User: The target is a DUF2007 domain-containing protein from Bacteroidota, possibly just one domain of it.

Target sequence: METSSNKLVTVLSSAFLHEIQIAKSKLQSEGIQSFIPDENMALIGFVENYRLQIRSFDVMRAKLILNSILE

Starting binder: NLLTEKDLKNALKQAVKALKEKGYSDEQIKQQAEYIIVTYLEINTGKFGGTAKERAERIGRKGLAGFDKKTLDEVFKIFEKVQ

Predicted structure:
């Protein structure tokens, strides 16, 4: 877990893990570290929304990148 | 293209690793990989639009059927290299 000064924030939520997985890969190619805390539950179906989380420092850049591919 | 083949390859590698670590079957992992592949193709061909729910319903109804065989063969070669 990161320090209190650089908290994790959710930039994308989806009921469908594959959308989160693609977004995570795109952020990685742009140099932004991201996390899917619920990924290991994908095929059990117990998670109503999967989350893609990033460090708060990266929020504005990540949103610009994801808007370019998701909208 | 909005996503590169490297983006697809990395998404598949990370998903396969995570699901194998949790003990999912090869068939379950392949099904997740197919969803990732269709999402990649929809984003790059401009078919990706609407809400996340609308996109997922479209994938669930059509799956791979909306894409030609040549395109599918190329992306599945990437998946084969990841396994």
């Amino acid at each position: 877990m990161e320090t209190s000064s650089n908290k994790l924030v959710t930039v994308l939520s989806s009921a469908f893990l594959h959308e989160i997985q693609i977004a995570k890969s795109k952020l990685q190619s742009e140099g932004i570290q991201s996390f899917i805390p619920d990924e290991n539950m994908a095929l059990i179906g117990f998670v109503e929304n999967y989350r893609l989380q990033i460090r708060s420092f990266d929020v504005m850049r990540a949103k610009l990148i994801l808007n370019s591919i998701l909208e | 293209n909005l996503l590169t083949e490297k983006d697809l390859k990395n998404a598949l590698k990370q998903a396969v690793k995570a699901l194998k670590e949790k003990g999912y079957s090869d068939e379950q992992i392949k099904q997740q990989a197919e969803y990732i592949i269709v999402t990649y193709l929809e984003i790059n061909t401009g078919k990706f639009g609407g809400t996340a729910k609308e996109r997922a319903e479209r994938i669930g109804r059509k799956g791979l059927a909306g894409f030609d065989k040549k395109t599918l063969d190329e992306v599945f070669k990437i998946f084969e290299k990841v396994q």

Expert: All structures and binding outcomes here are computational estimates, and none has been measured.

User: The binder's Thr39, in helix 2, rests against the target's Ile22. What does Thr39Ser do to the strength of the complex?

Expert: It is predicted to weaken it. Ser39 only grazes the target's His18 and Ile22, although the binder's Glu57 picks up the target's Phe16. Threonine's methyl group probably supplies useful nonpolar contact.

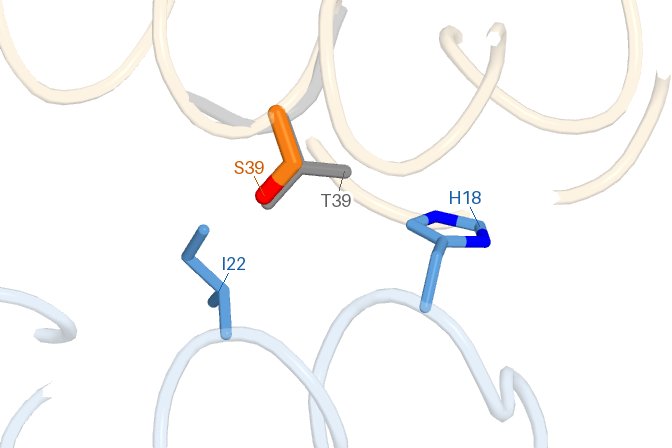
Thr39Ser near the target's His18 and Ile22, with the old side chain gray, the new one orange and target residues blue. Only one of the repeated predictions is pictured each time, with dashes for its possible hydrogen bonds; the text counts only contacts that most of the models share.

User: Does Ala11Val/Gln32Asn/Phe48Tyr make this a better binder? Ala11 meets the target's Ile22 and Ser25, Gln32 hydrogen-bonds to its Gln21, and Phe48 lies against its Leu70.

Expert: No, a far worse one in the prediction, with no reliable binding arrangement. Valine might crowd the close approach of helix 1, but the replacements cannot be judged separately.

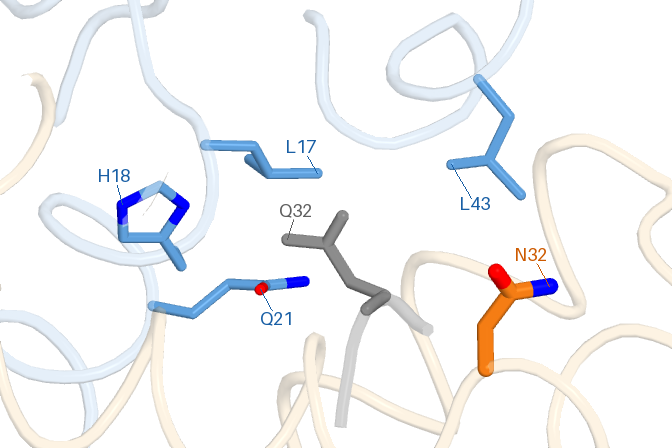
Gln32Asn laid onto the earlier pose, near the target's Leu17, His18, Gln21 and Leu43.

User: Ile36, in helix 2, touches the target's His18, Gln21 and Ile22. Does Ile36Val lose or gain affinity relative to the incumbent?

Expert: It loses predicted affinity, and its placement becomes uncertain. Valine is one carbon smaller and may underfill the space against those residues.

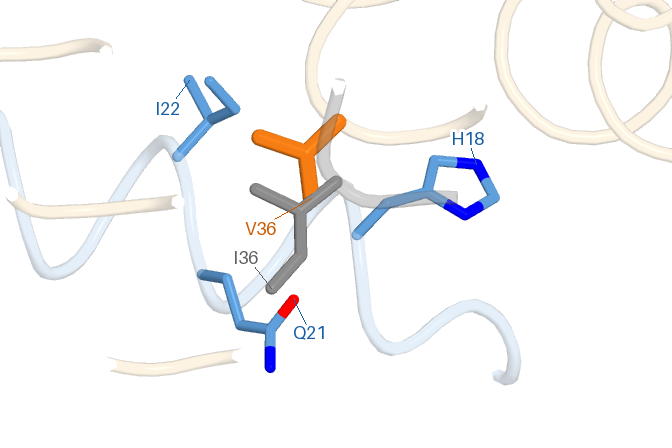
Ile36Val beside the target's His18, Gln21 and Ile22.

User: What does Leu2Lys/Ala11Lys/Gln14Leu do to the complex? Leu2 contacts the target's Lys26 and Ile69, Ala11 its Ile22 and Ser25, and Gln14 hydrogen-bonds to its Gln28.

Expert: It greatly weakens the modelled complex, leaving no dependable pose. The new lysines could be repelled by the target's Lys26, and leucine's side chain cannot hydrogen-bond, but which matters most is unknown.

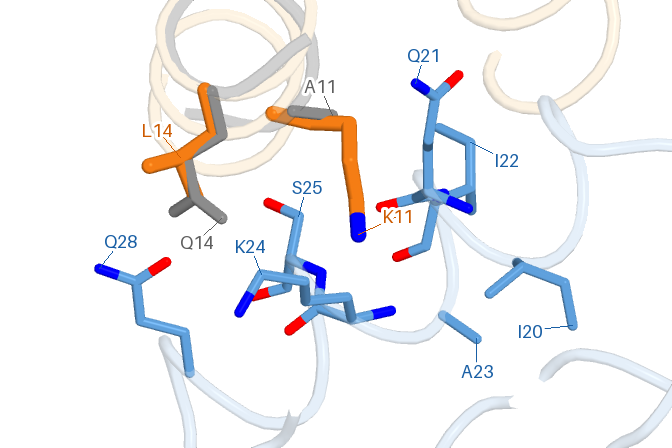
Ala11Lys and Gln14Leu laid onto the earlier pose, along the target's Ile20 to Ser25 and Gln28.

User: Ala15, in helix 1, just brushes the target's Gln21 and Glu39. Does Ala15His improve the binder?

Expert: No, it is predicted to be much worse, with no settled placement. An imidazole ring may be too bulky for this gap.

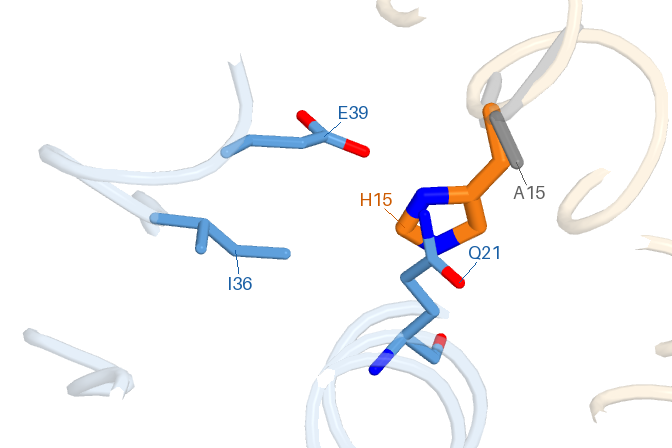
Ala15His laid onto the earlier pose, near the target's Gln21, Ile36 and Glu39.

User: Lys53, in helix 3, makes slight contact with the target's Phe16. Does Lys53Gln lose or gain affinity?

Expert: It gains predicted affinity and becomes the incumbent. Gln53 touches the target's Phe16 just as lightly, so the contacts do not explain the gain.

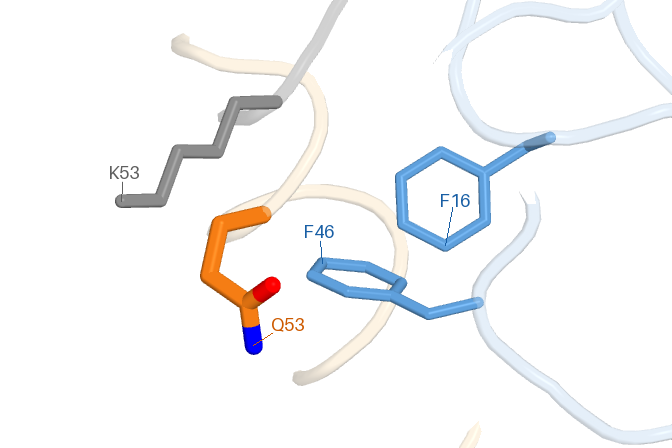
Lys53Gln near the target's Phe16 and Phe46.

User: In this incumbent, Leu2, on the opening loop, only skims the target's Lys26. What does Leu2Phe do to binding strength?

Expert: It sharply weakens predicted binding, and no clear pose emerges. The rigid ring may fit poorly, though such a light original contact offers little explanation.

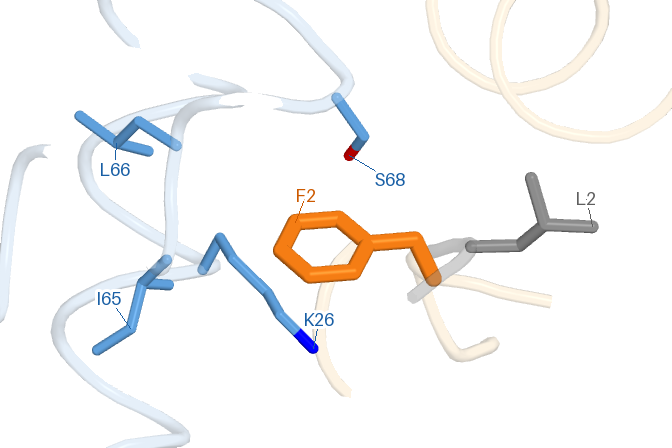
Leu2Phe near the target's Lys26, Ile65, Leu66 and Ser68.

User: Does Ala18His/Tyr24Trp/Ile43Leu make a better binder? Ala18 touches the target's Glu39, Tyr24 rests on its Ala42 and Leu43 and hydrogen-bonds to their backbone, and Ile43 meets its Ile69 and Leu70.

Expert: No, a far worse one by the computation, which cannot place it reliably. Losing tyrosine's hydroxyl and reshaping several contacts at once could each contribute.

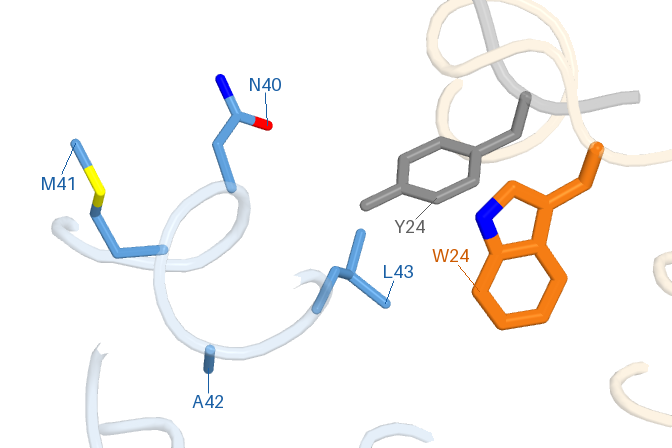
Tyr24Trp beside the target's Asn40, Met41, Ala42 and Leu43.

User: Gln32 hydrogen-bonds to the target's Gln21, Tyr35 leans on its His18, and Arg55 forms a salt bridge with its Glu19. Does Gln32Asn/Tyr35Phe/Arg55Lys lose or gain affinity?

Expert: It loses a great deal of predicted affinity, and the pose is unresolved. Each replacement is conservative, but together they shorten polar side chains and remove a hydroxyl, so exact reach may matter.

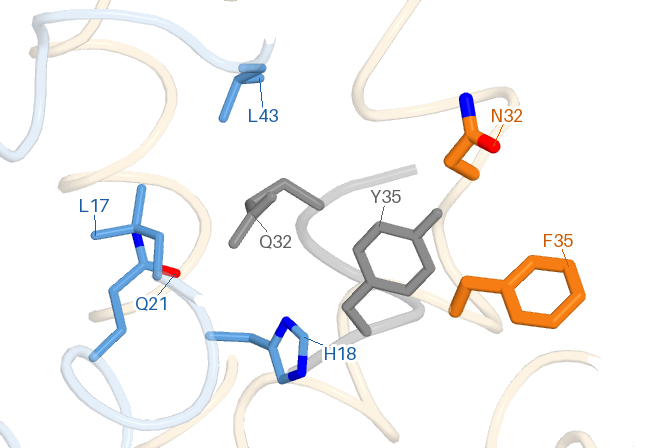
Gln32Asn and Tyr35Phe laid onto the earlier pose, near the target's Leu17, His18, Gln21 and Leu43.

User: Asn10, in helix 1, hardly reaches the target's Ser25. What does Asn10Ala do to the complex?

Expert: It weakens it severely in the model, with no convincing arrangement. That faint contact does not account for so large a loss.

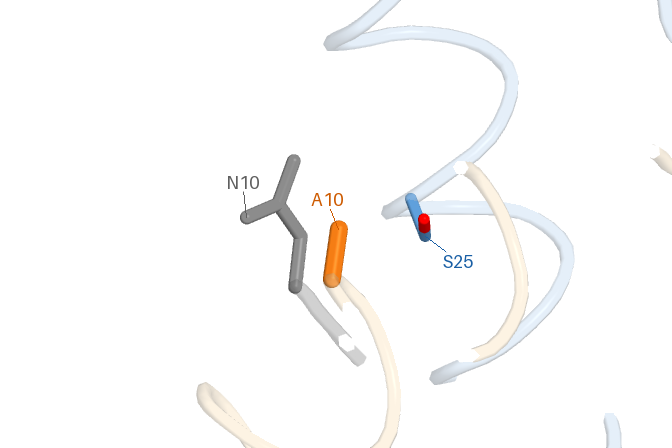
Asn10Ala beside the target's Ser25.

User: Is Asp7Thr/Ala11Gly/Arg55Asn a better binder? Asp7 forms a salt bridge with the target's Lys26 and hydrogen-bonds to its Ser25 and Ser29. Ala11 meets its Ile22 and Ser25, and Arg55 pairs with its Glu19.

Expert: No, it is expected to be far worse, and its position is undetermined. The charges behind both salt bridges are gone and glycine may loosen helix 1, any of which could hurt.

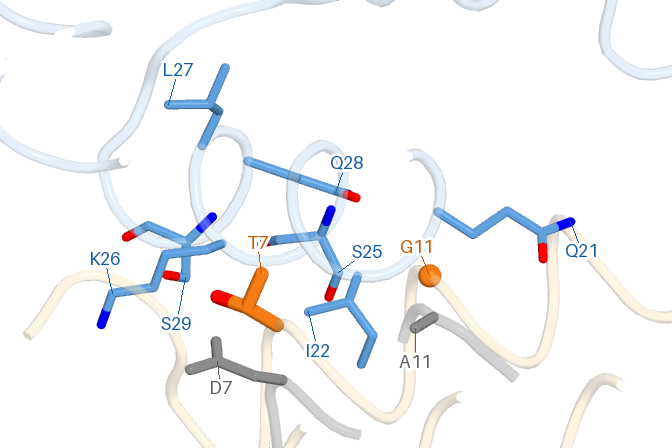
Asp7Thr and Ala11Gly laid onto the earlier pose, along the target's Gln21 to Ser29.

User: Does Ala11Ser/Ile36Ser/Ala52Met lose or gain affinity? Ala11 and Ile36 both touch the target's Ile22, among other residues, and Ala52 rests on its Phe16.

Expert: It loses heavily in predicted affinity, without a trustworthy pose. Polar serines probably suit the target's greasy Ile22 poorly, though the bulkier methionine could also contribute.

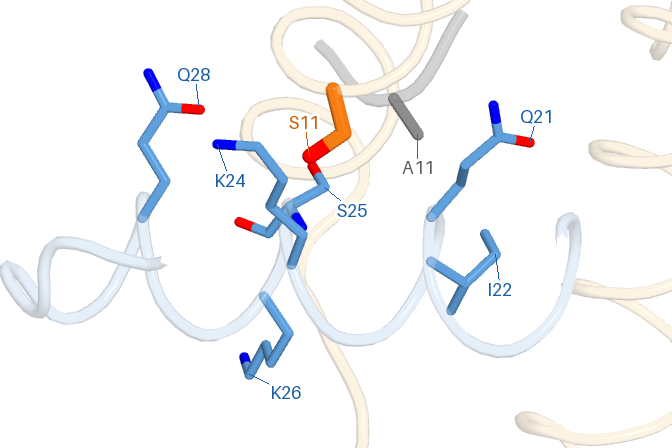
Ala11Ser laid onto the earlier pose, near the target's Gln21, Ile22, Lys24, Ser25, Lys26 and Gln28.

User: Ile59, in the loop after helix 3, grazes the target's His18. What does Ile59Arg do to the strength of the complex?

Expert: It strengthens the predicted complex, making this the incumbent. Arg59 hydrogen-bonds to the target's His18 and lies against its Glu19, forming a salt bridge. The binder's Asp7 and Arg55 also settle against the target's Lys26 and Phe16, respectively. Arginine's length and charge likely reach polar partners that isoleucine cannot use.

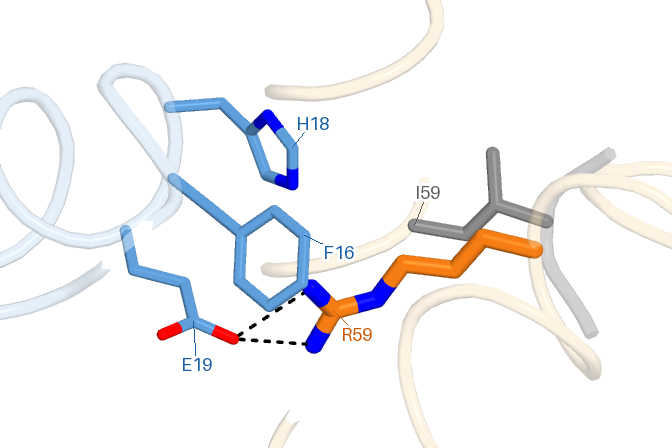
Ile59Arg with the target's Phe16, His18 and Glu19.

User: Does Ala15Ser/Ala18Met/Ala56Lys improve the binder? Ala15 and Ala18 lightly touch the target's Gln21 and Glu39, respectively, while Ala56 sits on its Phe16.

Expert: Yes, the prediction says it does, and all three replacements carry forward. Ser15 hydrogen-bonds to the target's Gln21, Met18 lies against its Met41, and Lys56 keeps the Phe16 contact. The binder's Leu19 and Tyr24 now meet the target's Ile44, while contacts with its Asn40 and Leu43 drop away. A small hydroxyl and added nonpolar surface plausibly help, but no single replacement can be credited.

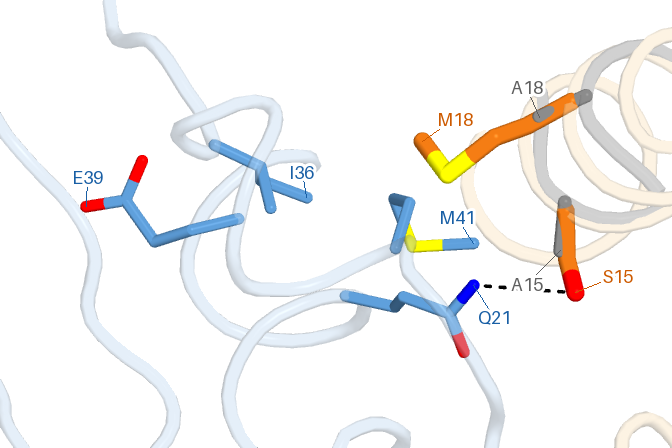
Ala18Met and Ala15Ser near the target's Gln21, Ile36, Glu39 and Met41.

User: Gln32 bonds to the target's Gln21, Glu34 has no lasting target contact, and Phe48 covers the target's Glu19 and Leu70. Does Gln32Asn/Glu34Gln/Phe48Gln lose or gain affinity?

Expert: It loses predicted affinity. Asn32 keeps the hydrogen bond, but neither Gln34 nor Gln48 holds onto the target. The binder's Arg55 lets go of the target's Phe16 and Glu19, while Arg59 regains a Glu19 salt bridge that had lapsed in the incumbent. Losing the aromatic ring is a plausible cause, though it is not isolated.

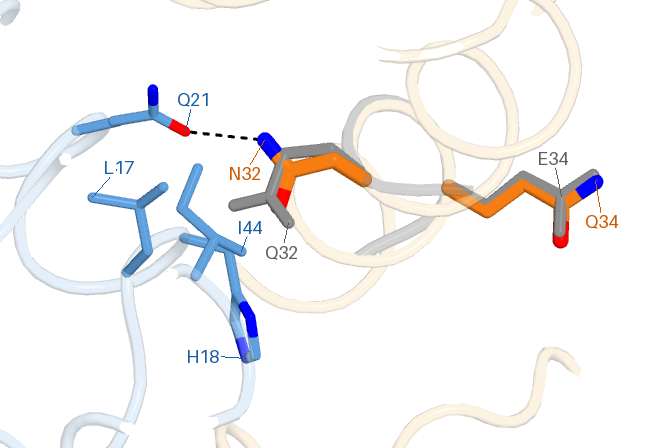
Gln32Asn and Glu34Gln with the target's Leu17, His18, Gln21 and Ile44.

User: What does Asp7Tyr do to binding? Asp7, in helix 1, engages the target's Ser25, Lys26 and Ser29.

Expert: It drastically weakens predicted binding, and no firm pose remains. A large, neutral ring probably cannot replace a compact carboxylate that both pairs with lysine and accepts a hydrogen bond from serine.

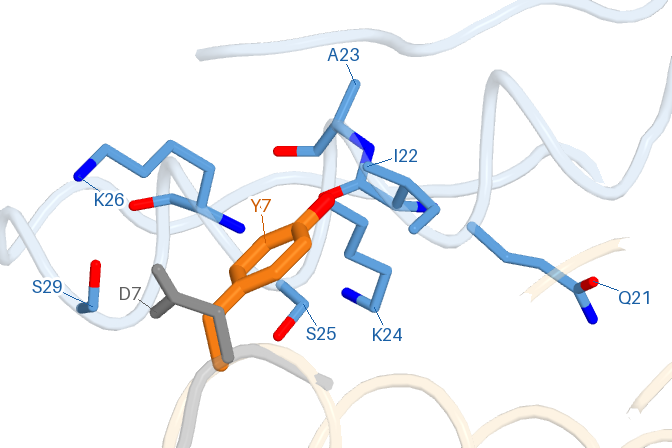
Asp7Tyr laid onto the earlier pose, near the target's Gln21 to Lys26 and Ser29.

User: Does Ile36Tyr/Ala52Val/Lys56Glu make a better binder? Ile36 sits against the target's His18, Gln21 and Ile22, Ala52 brushes its Ala15 and Phe16, and Lys56 rests on that Phe16.

Expert: No, a much worse one in the model, and it docks differently. Tyr36 now hydrogen-bonds to the target's Asp38 and touches its Leu43 and Phe46. Val52 meets the target's Asn49, and Glu56 skims its Ser13, Asn49 and Arg51. Tyrosine may be too large for the original site, though the other replacements could also drive the move.

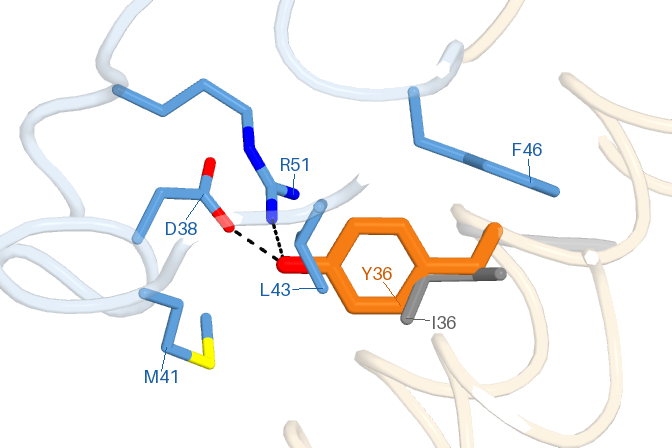
Ile36Tyr with the old binder laid onto the new pose, near the target's Asp38, Met41, Leu43, Phe46 and Arg51.

User: Does Gln32Val/Arg55Gln/Arg59Phe lose or gain affinity? Gln32 bonds to the target's Gln21, Arg55 touches its Phe16 and pairs with its Glu19, and Arg59 lies on its Phe16 and His18.

Expert: Predicted affinity falls steeply, and the binder finds no definite placement. Removing the positive charges near the target's Glu19, along with a hydrogen-bonding amide, likely costs too much together.

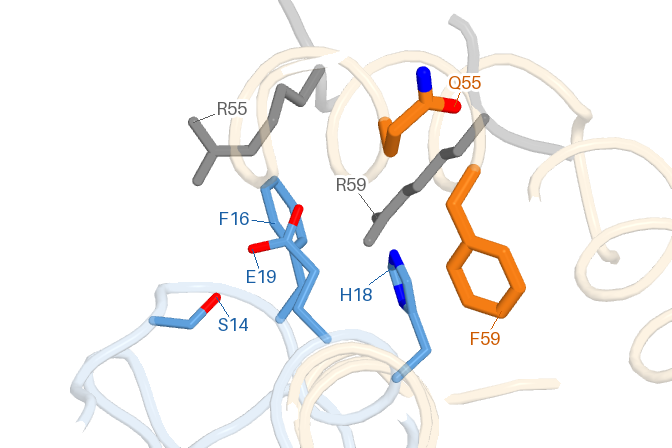
Arg55Gln and Arg59Phe laid onto the earlier pose, near the target's Ser14, Phe16, His18 and Glu19.

User: Tyr24, in the loop after helix 1, rests on the target's Ile44 and hydrogen-bonds to its backbone. What does Tyr24Ile do to the complex?

Expert: Nothing notable is predicted, so the incumbent stays. Ile24 keeps the nonpolar contact without the hydrogen bond. The binder's Ser15 and Gln32 lose their bonds to the target's Gln21, while its own Gln14 and Ala52 gain contacts with the target's Lys24 and Phe16. These changes may offset one another.

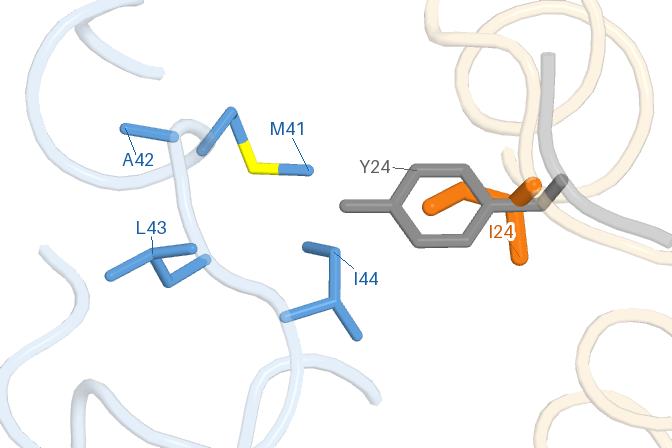
Tyr24Ile beside the target's Met41, Ala42, Leu43 and Ile44.

User: Which design is best overall, and what does this target want?

Expert: The best carries Ala15Ser/Ala18Met/Lys53Gln/Ala56Lys/Ile59Arg and is predicted to bind far better than the start, with a confidently modelled interface.

Final binder: NLLTEKDLKNALKQSVKMLKEKGYSDEQIKQQAEYIIVTYLEINTGKFGGTAQERKERRGRKGLAGFDKKTLDEVFKIFEKVQ

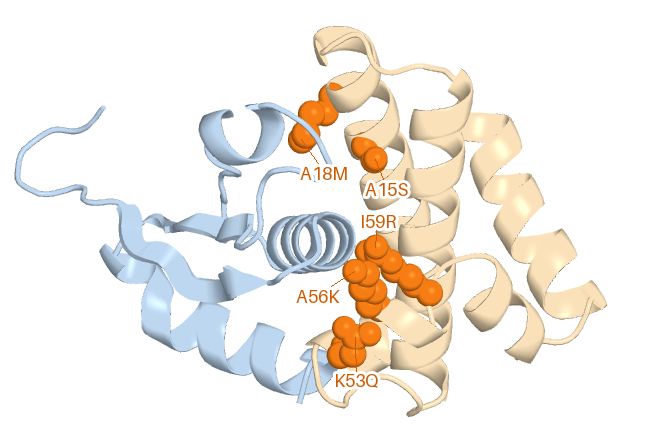
The final complex, with the target pale blue, the binder pale orange and side chains that differ from the start as orange spheres.

The predictions favor close nonpolar cover of the target's Ile22 by the binder's Leu3, Ala11, Ile36 and Thr39, with Leu2, Ile43 and Phe48 reaching the target's Ile69 and Leu70. Met18 and a hydrophobic residue at binder position 24 suit the target's Met41 and Ile44.

Around these, they favor matched polar groups: the binder's Asp7 for the target's Lys26 and Ser29, Ser15 and Gln32 for its Gln21, and long, positive side chains at binder positions 55, 56 and 59 around its Phe16, His18 and Glu19. Gln53 and Asn10 are preferred for unclear reasons.

They disfavor trimming the binder's Ile36 or Thr39 and placing rings at its positions 2, 7 or 15. Designs that change its Ala11 or Arg55 also fare badly, though always in combination with other replacements.